# Mutating a nanobody against a bacterial Mrr domain protein

The surface this nanobody covered had two parts: a group of strands, where aromatic and aliphatic side chains lay beside an arginine and a lysine, and a helix displaying a histidine and another arginine. It belonged to a bacterial restriction endonuclease type IV Mrr domain-containing protein.

Target sequence: MIPPFEFENWAVIALGGVPNTVQVGDMGIDGRIFPVGTRPQDQHSMFAGDWFPVQVKQQDRVGRPDIDSFEVVMEREDRPRGFFVAFSFTSDAVSECAAFHRRTNRLIKLITVQEILDEQHVQKM

Starting nanobody: QVQLQESGGGLVQAGGSLRLSCAASGSIAGIDAVTWYRQAPGKQREWVATMFSNIPDDYASSVEGRFTLSRDNAKNTVYLQMNSLKPEDTAVYYCNLWDLVDQYWGQGTQVTVSS

Predicted starting complex, target first:
């Protein structure tokens, strides 16, 4: 079993993000993804511009309760986009992401580890 | 960098139909979500509908049953079929596209529904 912090950092980096600098995390944020051209040069600027939270769980069948917790993080940080990585997600987790967008205009992308390994987190439409 | 171009707007009588297009300059096969918003003069931008890559499309209650999303990957285009149009549907319609990390907006297309 890979230690959770190392797994989290791997997943964040694979998505092109910046992992947390400390092992004891910012509640519900394991890393941050920055839009092209907005990546900060240092840690002082990490939180000032555009960024998107990433949460990672080394688990199968991540469900609605975990999504509900991540929604709180996205609302707390006022972020329009977020990413949740796990081995798999339940249908209730998927449905909740759609409902969340409907009521808040915020998008959560659910990404499996296998999708990262196969196609570098790209989803087809 | 993706560019979006809306088209298909115009003047139509109540009860009529229009099909809006959101054409992308690049492939939409890897796109996470395409959302239509609308904005009437003096009002805030309103969510209309979202096409998701892997889950059912979602619609605002005010348009459900009348508006339908579809896509043509070969043309890199998403469509909004608008039927049974009402004067309150009058607005500038914008498409918004999210890939993994970037958001793109079109310039908007005017829809005017006369009574």

All structures and binding effects here were computed, so however reasonable they look, none is a measurement. Residues are numbered sequentially along each chain, without an antibody numbering scheme.

At the start, the binder's CDR1 and CDR3 lay against the strands, while CDR2 and framework residue W47 met the helix. Each variant was made from the best design so far and compared with it.

## D58E

D58E, in CDR2, greatly reduced predicted binding. The aspartate had packed against R102 on the target helix and formed a salt bridge with it, whereas the variant had no reliable pose. Glutamate keeps the charge but is one methylene longer, which suggests that the reach of the acid mattered. D58 stayed.

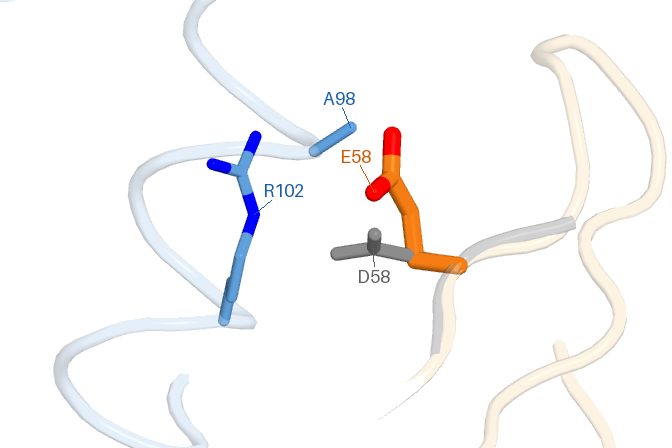
D58E laid onto the earlier pose near target A98 and R102, with the old side chain gray, the new one orange and target residues blue. These views use one predicted model apiece and draw its polar contacts as dashes; a bond that most other predictions lack is treated as absent in the text.

## I31V

With I31V in CDR1, predicted binding was essentially unchanged. The isoleucine had only grazed target K124 and M125, and the smaller valine made no consistent contact. There was probably little to lose at this peripheral position, and I31 was retained.

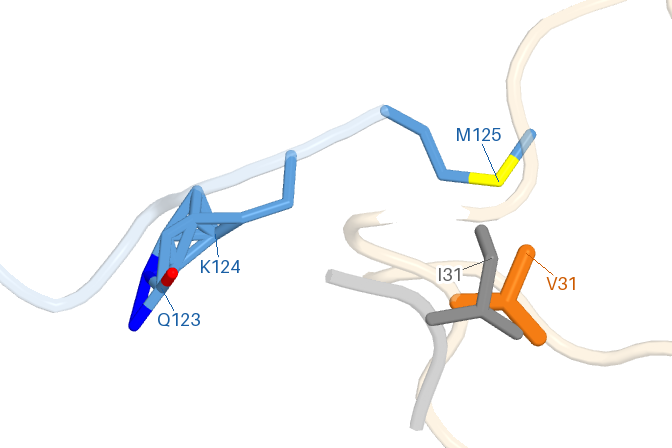
I31V beside target Q123, K124 and M125.

## D32Q

The CDR1 variant D32Q came out far behind in the prediction. D32 had packed against target R81 and K109 and formed salt bridges with both. Glutamine can hydrogen bond but cannot offset two positive charges, a likely reason why no convincing pose emerged. The aspartate remained.

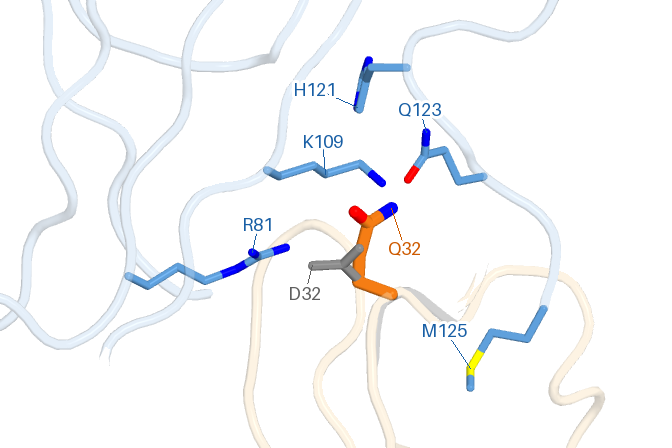
D32Q laid onto the earlier pose, with target R81, K109, H121, Q123 and M125.

## L100W

L100W, in CDR3, improved predicted binding. The leucine had rested on target F83 and H121 and made a backbone hydrogen bond to R81. In a shifted pose, tryptophan kept that bond and packed against target L15, I33, F83, K109 and I111, while binder V101 also reached F83.

The broad indole ring seemed to cover this largely nonpolar patch more fully than leucine could. This variant became the best design so far.

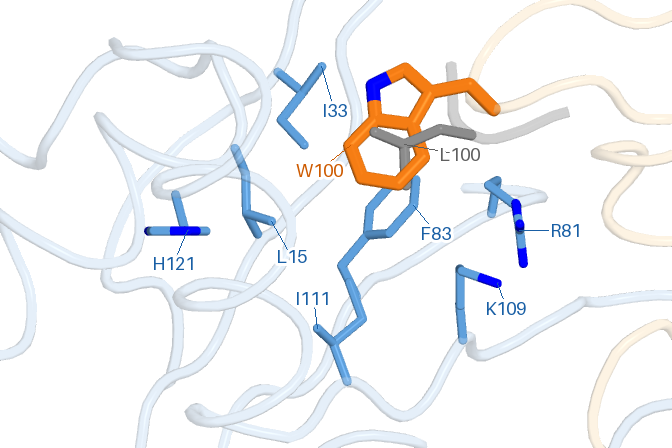
L100W among target L15, I33, R81, F83, K109, I111 and H121.

## V101I

The neighboring CDR3 mutation V101I came out about level in the prediction. Valine and isoleucine both packed against target I33, P35, F52 and F83, so the extra carbon found no new partner. Elsewhere, binder I55 lost contact with target A98. The variant was not carried forward.

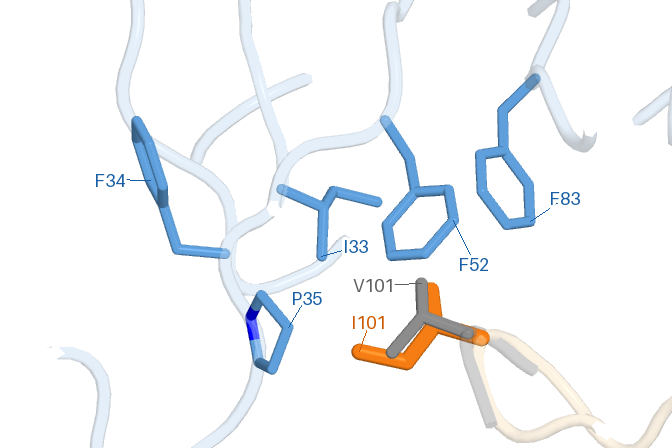
V101I against target I33, F34, P35, F52 and F83.

## W100F

W100F was inferior by the score. Phenylalanine preserved the backbone bond to target R81 and the packing on L15, I33 and F83, but did not reach K109 or I111. Binder I55 also lost its contact with target A98. An aromatic ring alone was apparently not enough to match the span of tryptophan, which was kept.

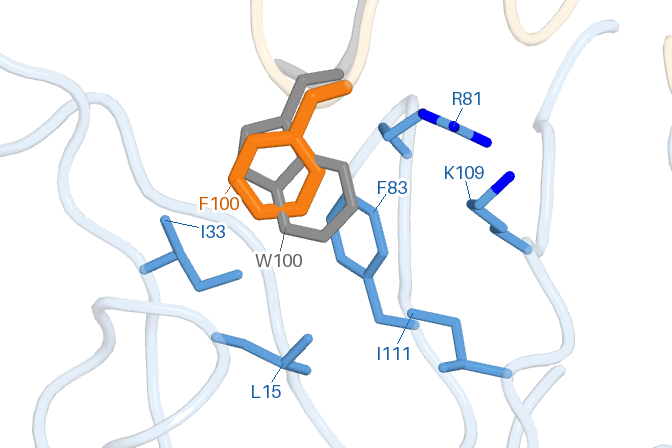
W100F with target L15, I33, R81, F83, K109 and I111.

## A33V/V101L

The double mutation A33V/V101L came out ahead in the prediction. In CDR1, A33 had by now only marginal contact with target L107, and valine packed against it. In CDR3, leucine retained target I33, F52 and F83 but gave up P35. Three other packing contacts disappeared: binder D32 with target R81, binder F52 with target L107, and binder W100 with target I33.

Slightly larger aliphatic groups may have fitted these nonpolar surfaces more snugly, but neither mutation was tested alone, so the gain belonged to the pair. Both entered the best design so far.

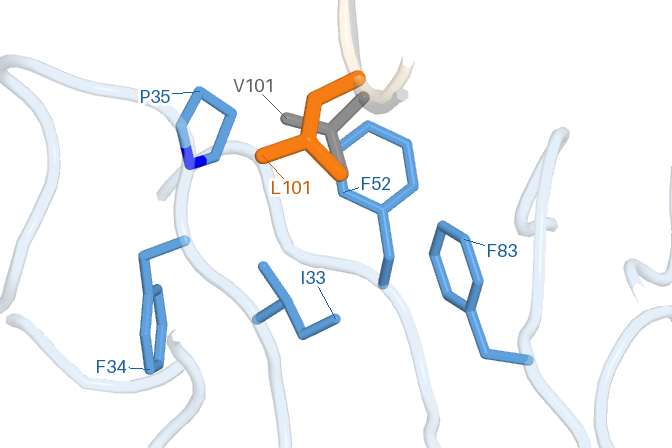
V101L beside target I33, F34, P35, F52 and F83.

## T50R/I55M

Predicted binding fell sharply with T50R/I55M, both in CDR2. T50 had packed against target H101, and I55 against V94 and A98, but the variant could not be placed with confidence. A long, positive arginine may have been a poor fit near target H101 and R102, and methionine is more flexible than isoleucine. Their effects could not be separated, and both were discarded.

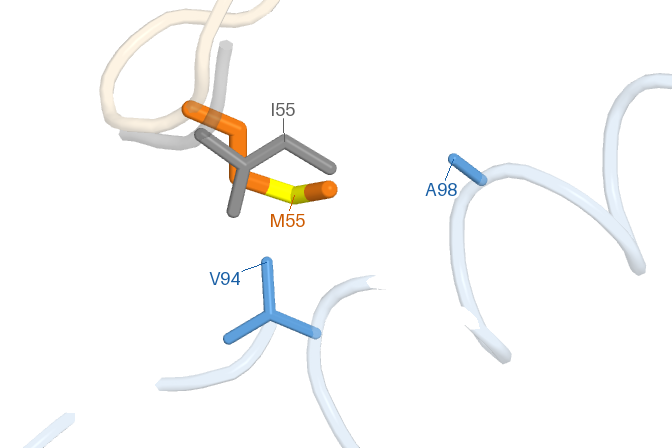
I55M laid onto the earlier pose, next to target V94 and A98.

## N54P

N54P, also in CDR2, was far inferior by the score. The asparagine had hydrogen bonded to the backbone of target L110. With proline, the binder adopted a different pose in which this residue merely brushed target Q43. Proline cannot donate a hydrogen bond and restricts the backbone, either of which could have unsettled the loop. N54 stayed in place.

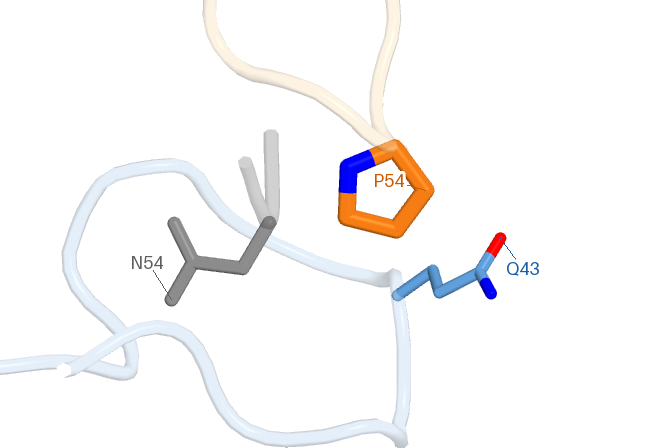
N54P near target Q43, with the old binder laid onto the new pose.

## L101Y

L101Y reduced predicted binding. Like leucine, tyrosine packed against target I33, F52 and F83, and it added a hydrogen bond to the backbone of L15. Binder N54 gained packing on target K109, while binder W100 lost its contact with L15. The bulkier ring may have competed with the neighboring tryptophan, offsetting the new bond. Leucine was retained.

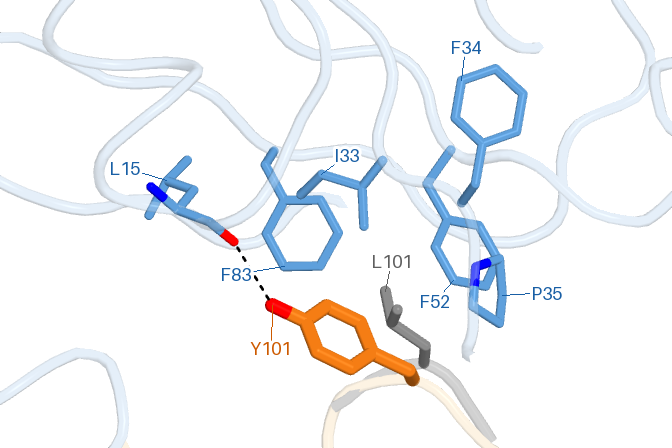
L101Y among target L15, I33, F34, P35, F52 and F83.

## D32S/L101M

The D32S/L101M variant fell far behind in the prediction. D32 had formed salt bridges with target R81 and K109, and L101 had packed against target I33, F52 and F83. After the change, no dependable pose was found. Losing the charge was a plausible cause, given D32Q, although methionine may have contributed. Neither mutation was kept.

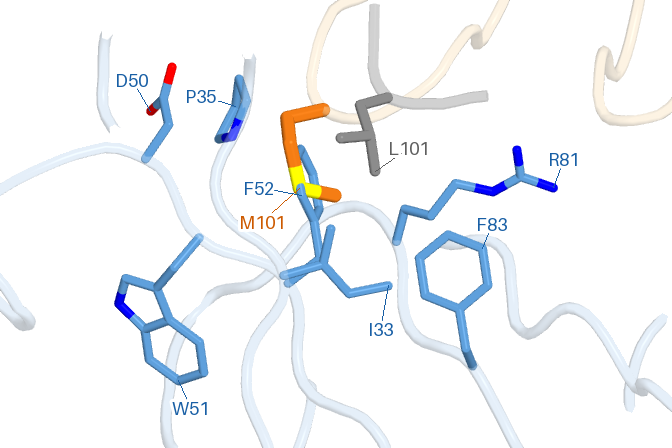
L101M laid onto the earlier pose, with target I33, P35, D50, W51, F52, R81 and F83.

## D32G

On its own, D32G strongly reduced predicted binding and left the pose uncertain. Glycine removed the side chain that had bridged target R81 and K109 and packed against the latter. Three neutral replacements had now fared similarly, two of them as single mutations, pointing to a need for negative charge here. D32 was kept.

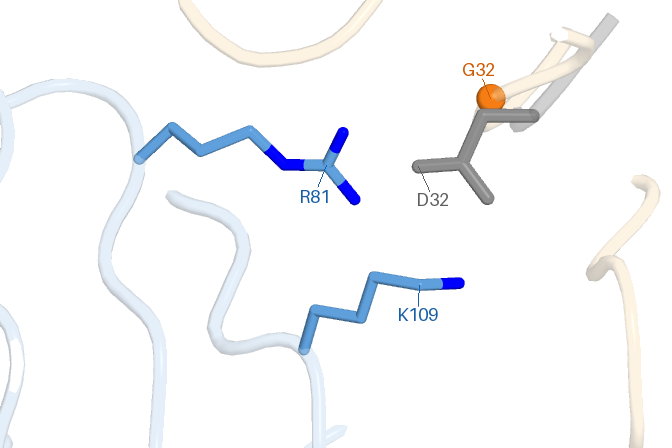
D32G laid onto the earlier pose, beside target R81 and K109.

## D58N/W100F

By the score, D58N/W100F was far inferior. The pose shifted, and N58 hydrogen bonded to the backbone of target A98 in place of the aspartate's salt bridge and packing with R102. F100 kept target L15, F83 and the backbone bond to R81, but lost K109 and I111. Binder T35 also lost target H101, and binder W98 lost target P80.

W100F alone had cost less in an earlier design, so removing the charge probably added to the damage. The pair was dropped.

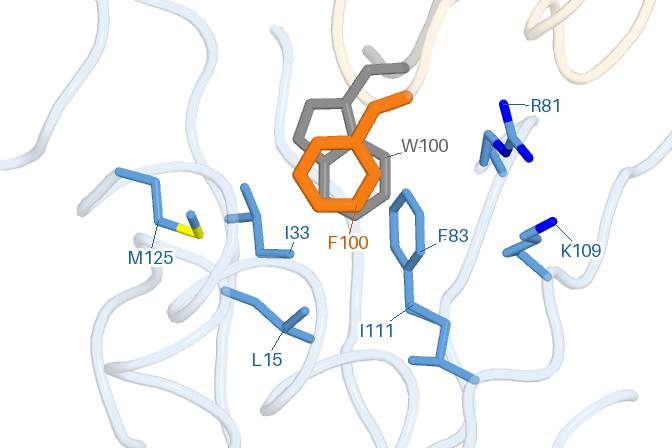
W100F with target L15, I33, R81, F83, K109, I111 and M125.

## N54L

N54L came out behind in the prediction. Leucine, with no polar group on its side chain, gave up the hydrogen bond to the backbone of target L110 and only skimmed E115. Binder Y37 gained packing on target N105, while binder D32 lost packing on K109. The leucine seemed to offer little in return for the lost bond and was not adopted.

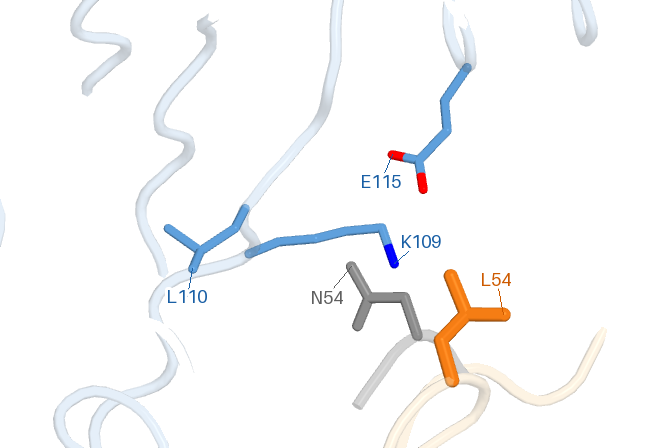
N54L near target K109, L110 and E115.

## I55W

I55W left predicted binding about the same. Isoleucine had packed against target V94 and A98, whereas tryptophan reached V94, C97 and L110, and binder Y37 gained contact with target N105. However, two hydrogen bonds vanished, from binder S53 to target K109 and from binder N54 to the L110 backbone. The gains and losses may have canceled, and I55 remained.

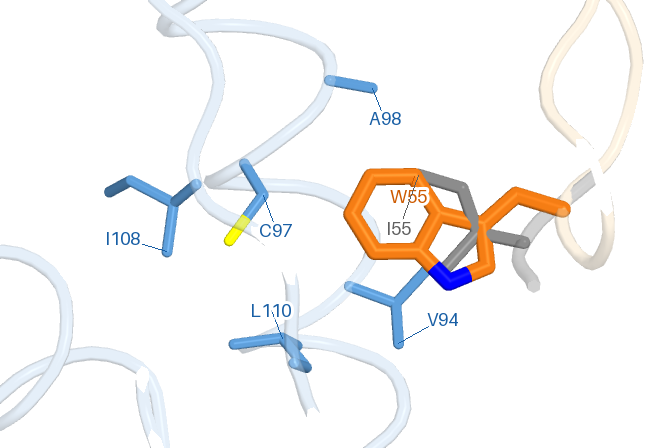
I55W against target V94, C97, A98, I108 and L110.

## N54Y

N54Y was superior by the score. Tyrosine replaced the hydrogen bond to the backbone of target L110 with one to the backbone of I108, and packed against I108 and K109. Binder F52 regained target L107 and binder I55 reached C97, although binder S53 lost its hydrogen bond to K109.

Unlike proline or leucine, tyrosine combined a bond to this strand with packing along it, which may explain the gain. It was carried into the best design so far.

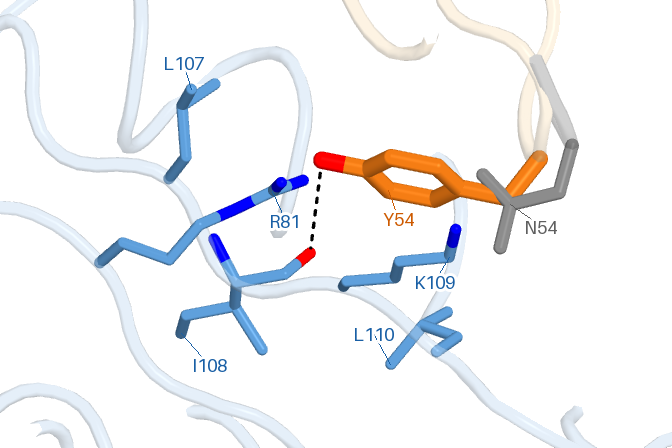
N54Y alongside target R81, L107, I108, K109 and L110.

## F52K/P56F

The CDR2 pair F52K/P56F led to a large drop in predicted binding, with no trustworthy pose. Binder F52 had packed against target H101 and L107, while P56 had scarcely touched V94. Lysine put a charge where a ring had been packed, and removing proline may have loosened the loop. Either could have been responsible, and neither was retained.

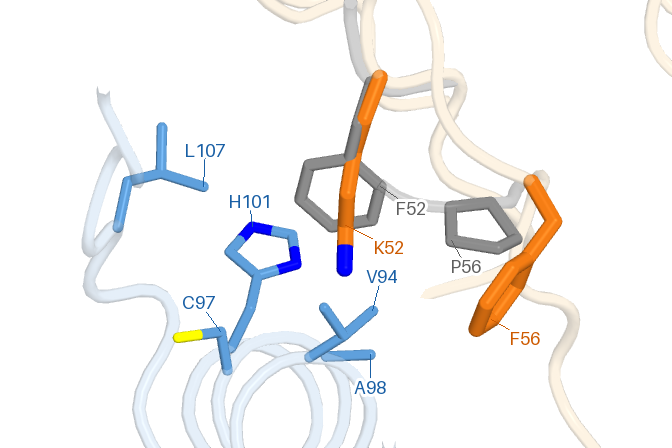
F52K/P56F laid onto the earlier pose, with target V94, C97, A98, H101 and L107.

## The resulting design

The best design overall carried A33V/N54Y/L100W/V101L. It came out far ahead of the starting nanobody in the prediction, and its interface was modelled with confidence.

Final nanobody: QVQLQESGGGLVQAGGSLRLSCAASGSIAGIDVVTWYRQAPGKQREWVATMFSYIPDDYASSVEGRFTLSRDNAKNTVYLQMNSLKPEDTAVYYCNLWDWLDQYWGQGTQVTVSS

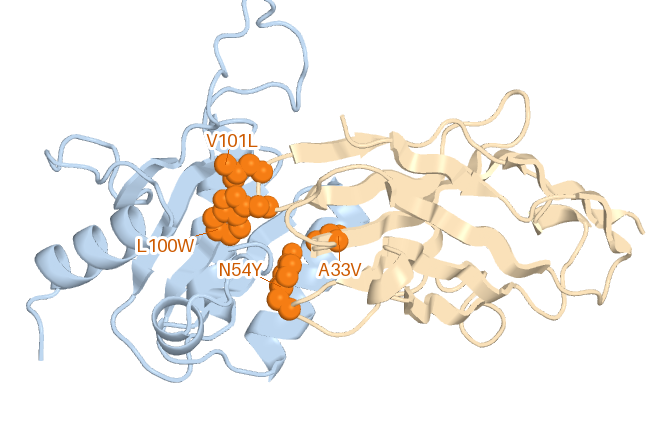
The whole final complex, with the target pale blue, the binder pale orange and side chains that differ from the start as orange spheres.

## What this target wants from a binder

The predictions favored two aspartates on the binder: D32 between target R81 and K109, and D58 against target R102. Every variant that replaced either fell far behind, even when glutamate preserved the charge at position 58.

On the nonpolar face of the strands, they favored tryptophan at binder position 100, which finally covered target L15, F83, I111, H121 and V122 and kept its backbone bond to R81. Position 101 suited a medium aliphatic side chain against target I33, P35, F52 and F83. Leucine there was favored together with valine at position 33, which rested on target L107. At position 54, tyrosine was preferred, bonding to and packing along the target strand at I108.

Binder T35, T50 and F52 surrounded target H101, W47 met R102, Y37 hydrogen bonded to N105, and W98 packed on target F52, P80, R81 and L107, though none was tested alone. Binder position 55 accepted isoleucine or tryptophan against the helix, and position 31 accepted isoleucine or valine.

The predictions argued against changing either aspartate, shrinking the ring at 100, and placing tyrosine at 101 or proline or leucine at 54. They also disfavored the two paired mutations that brought a positive charge into CDR2, although the charge itself was never isolated as the cause.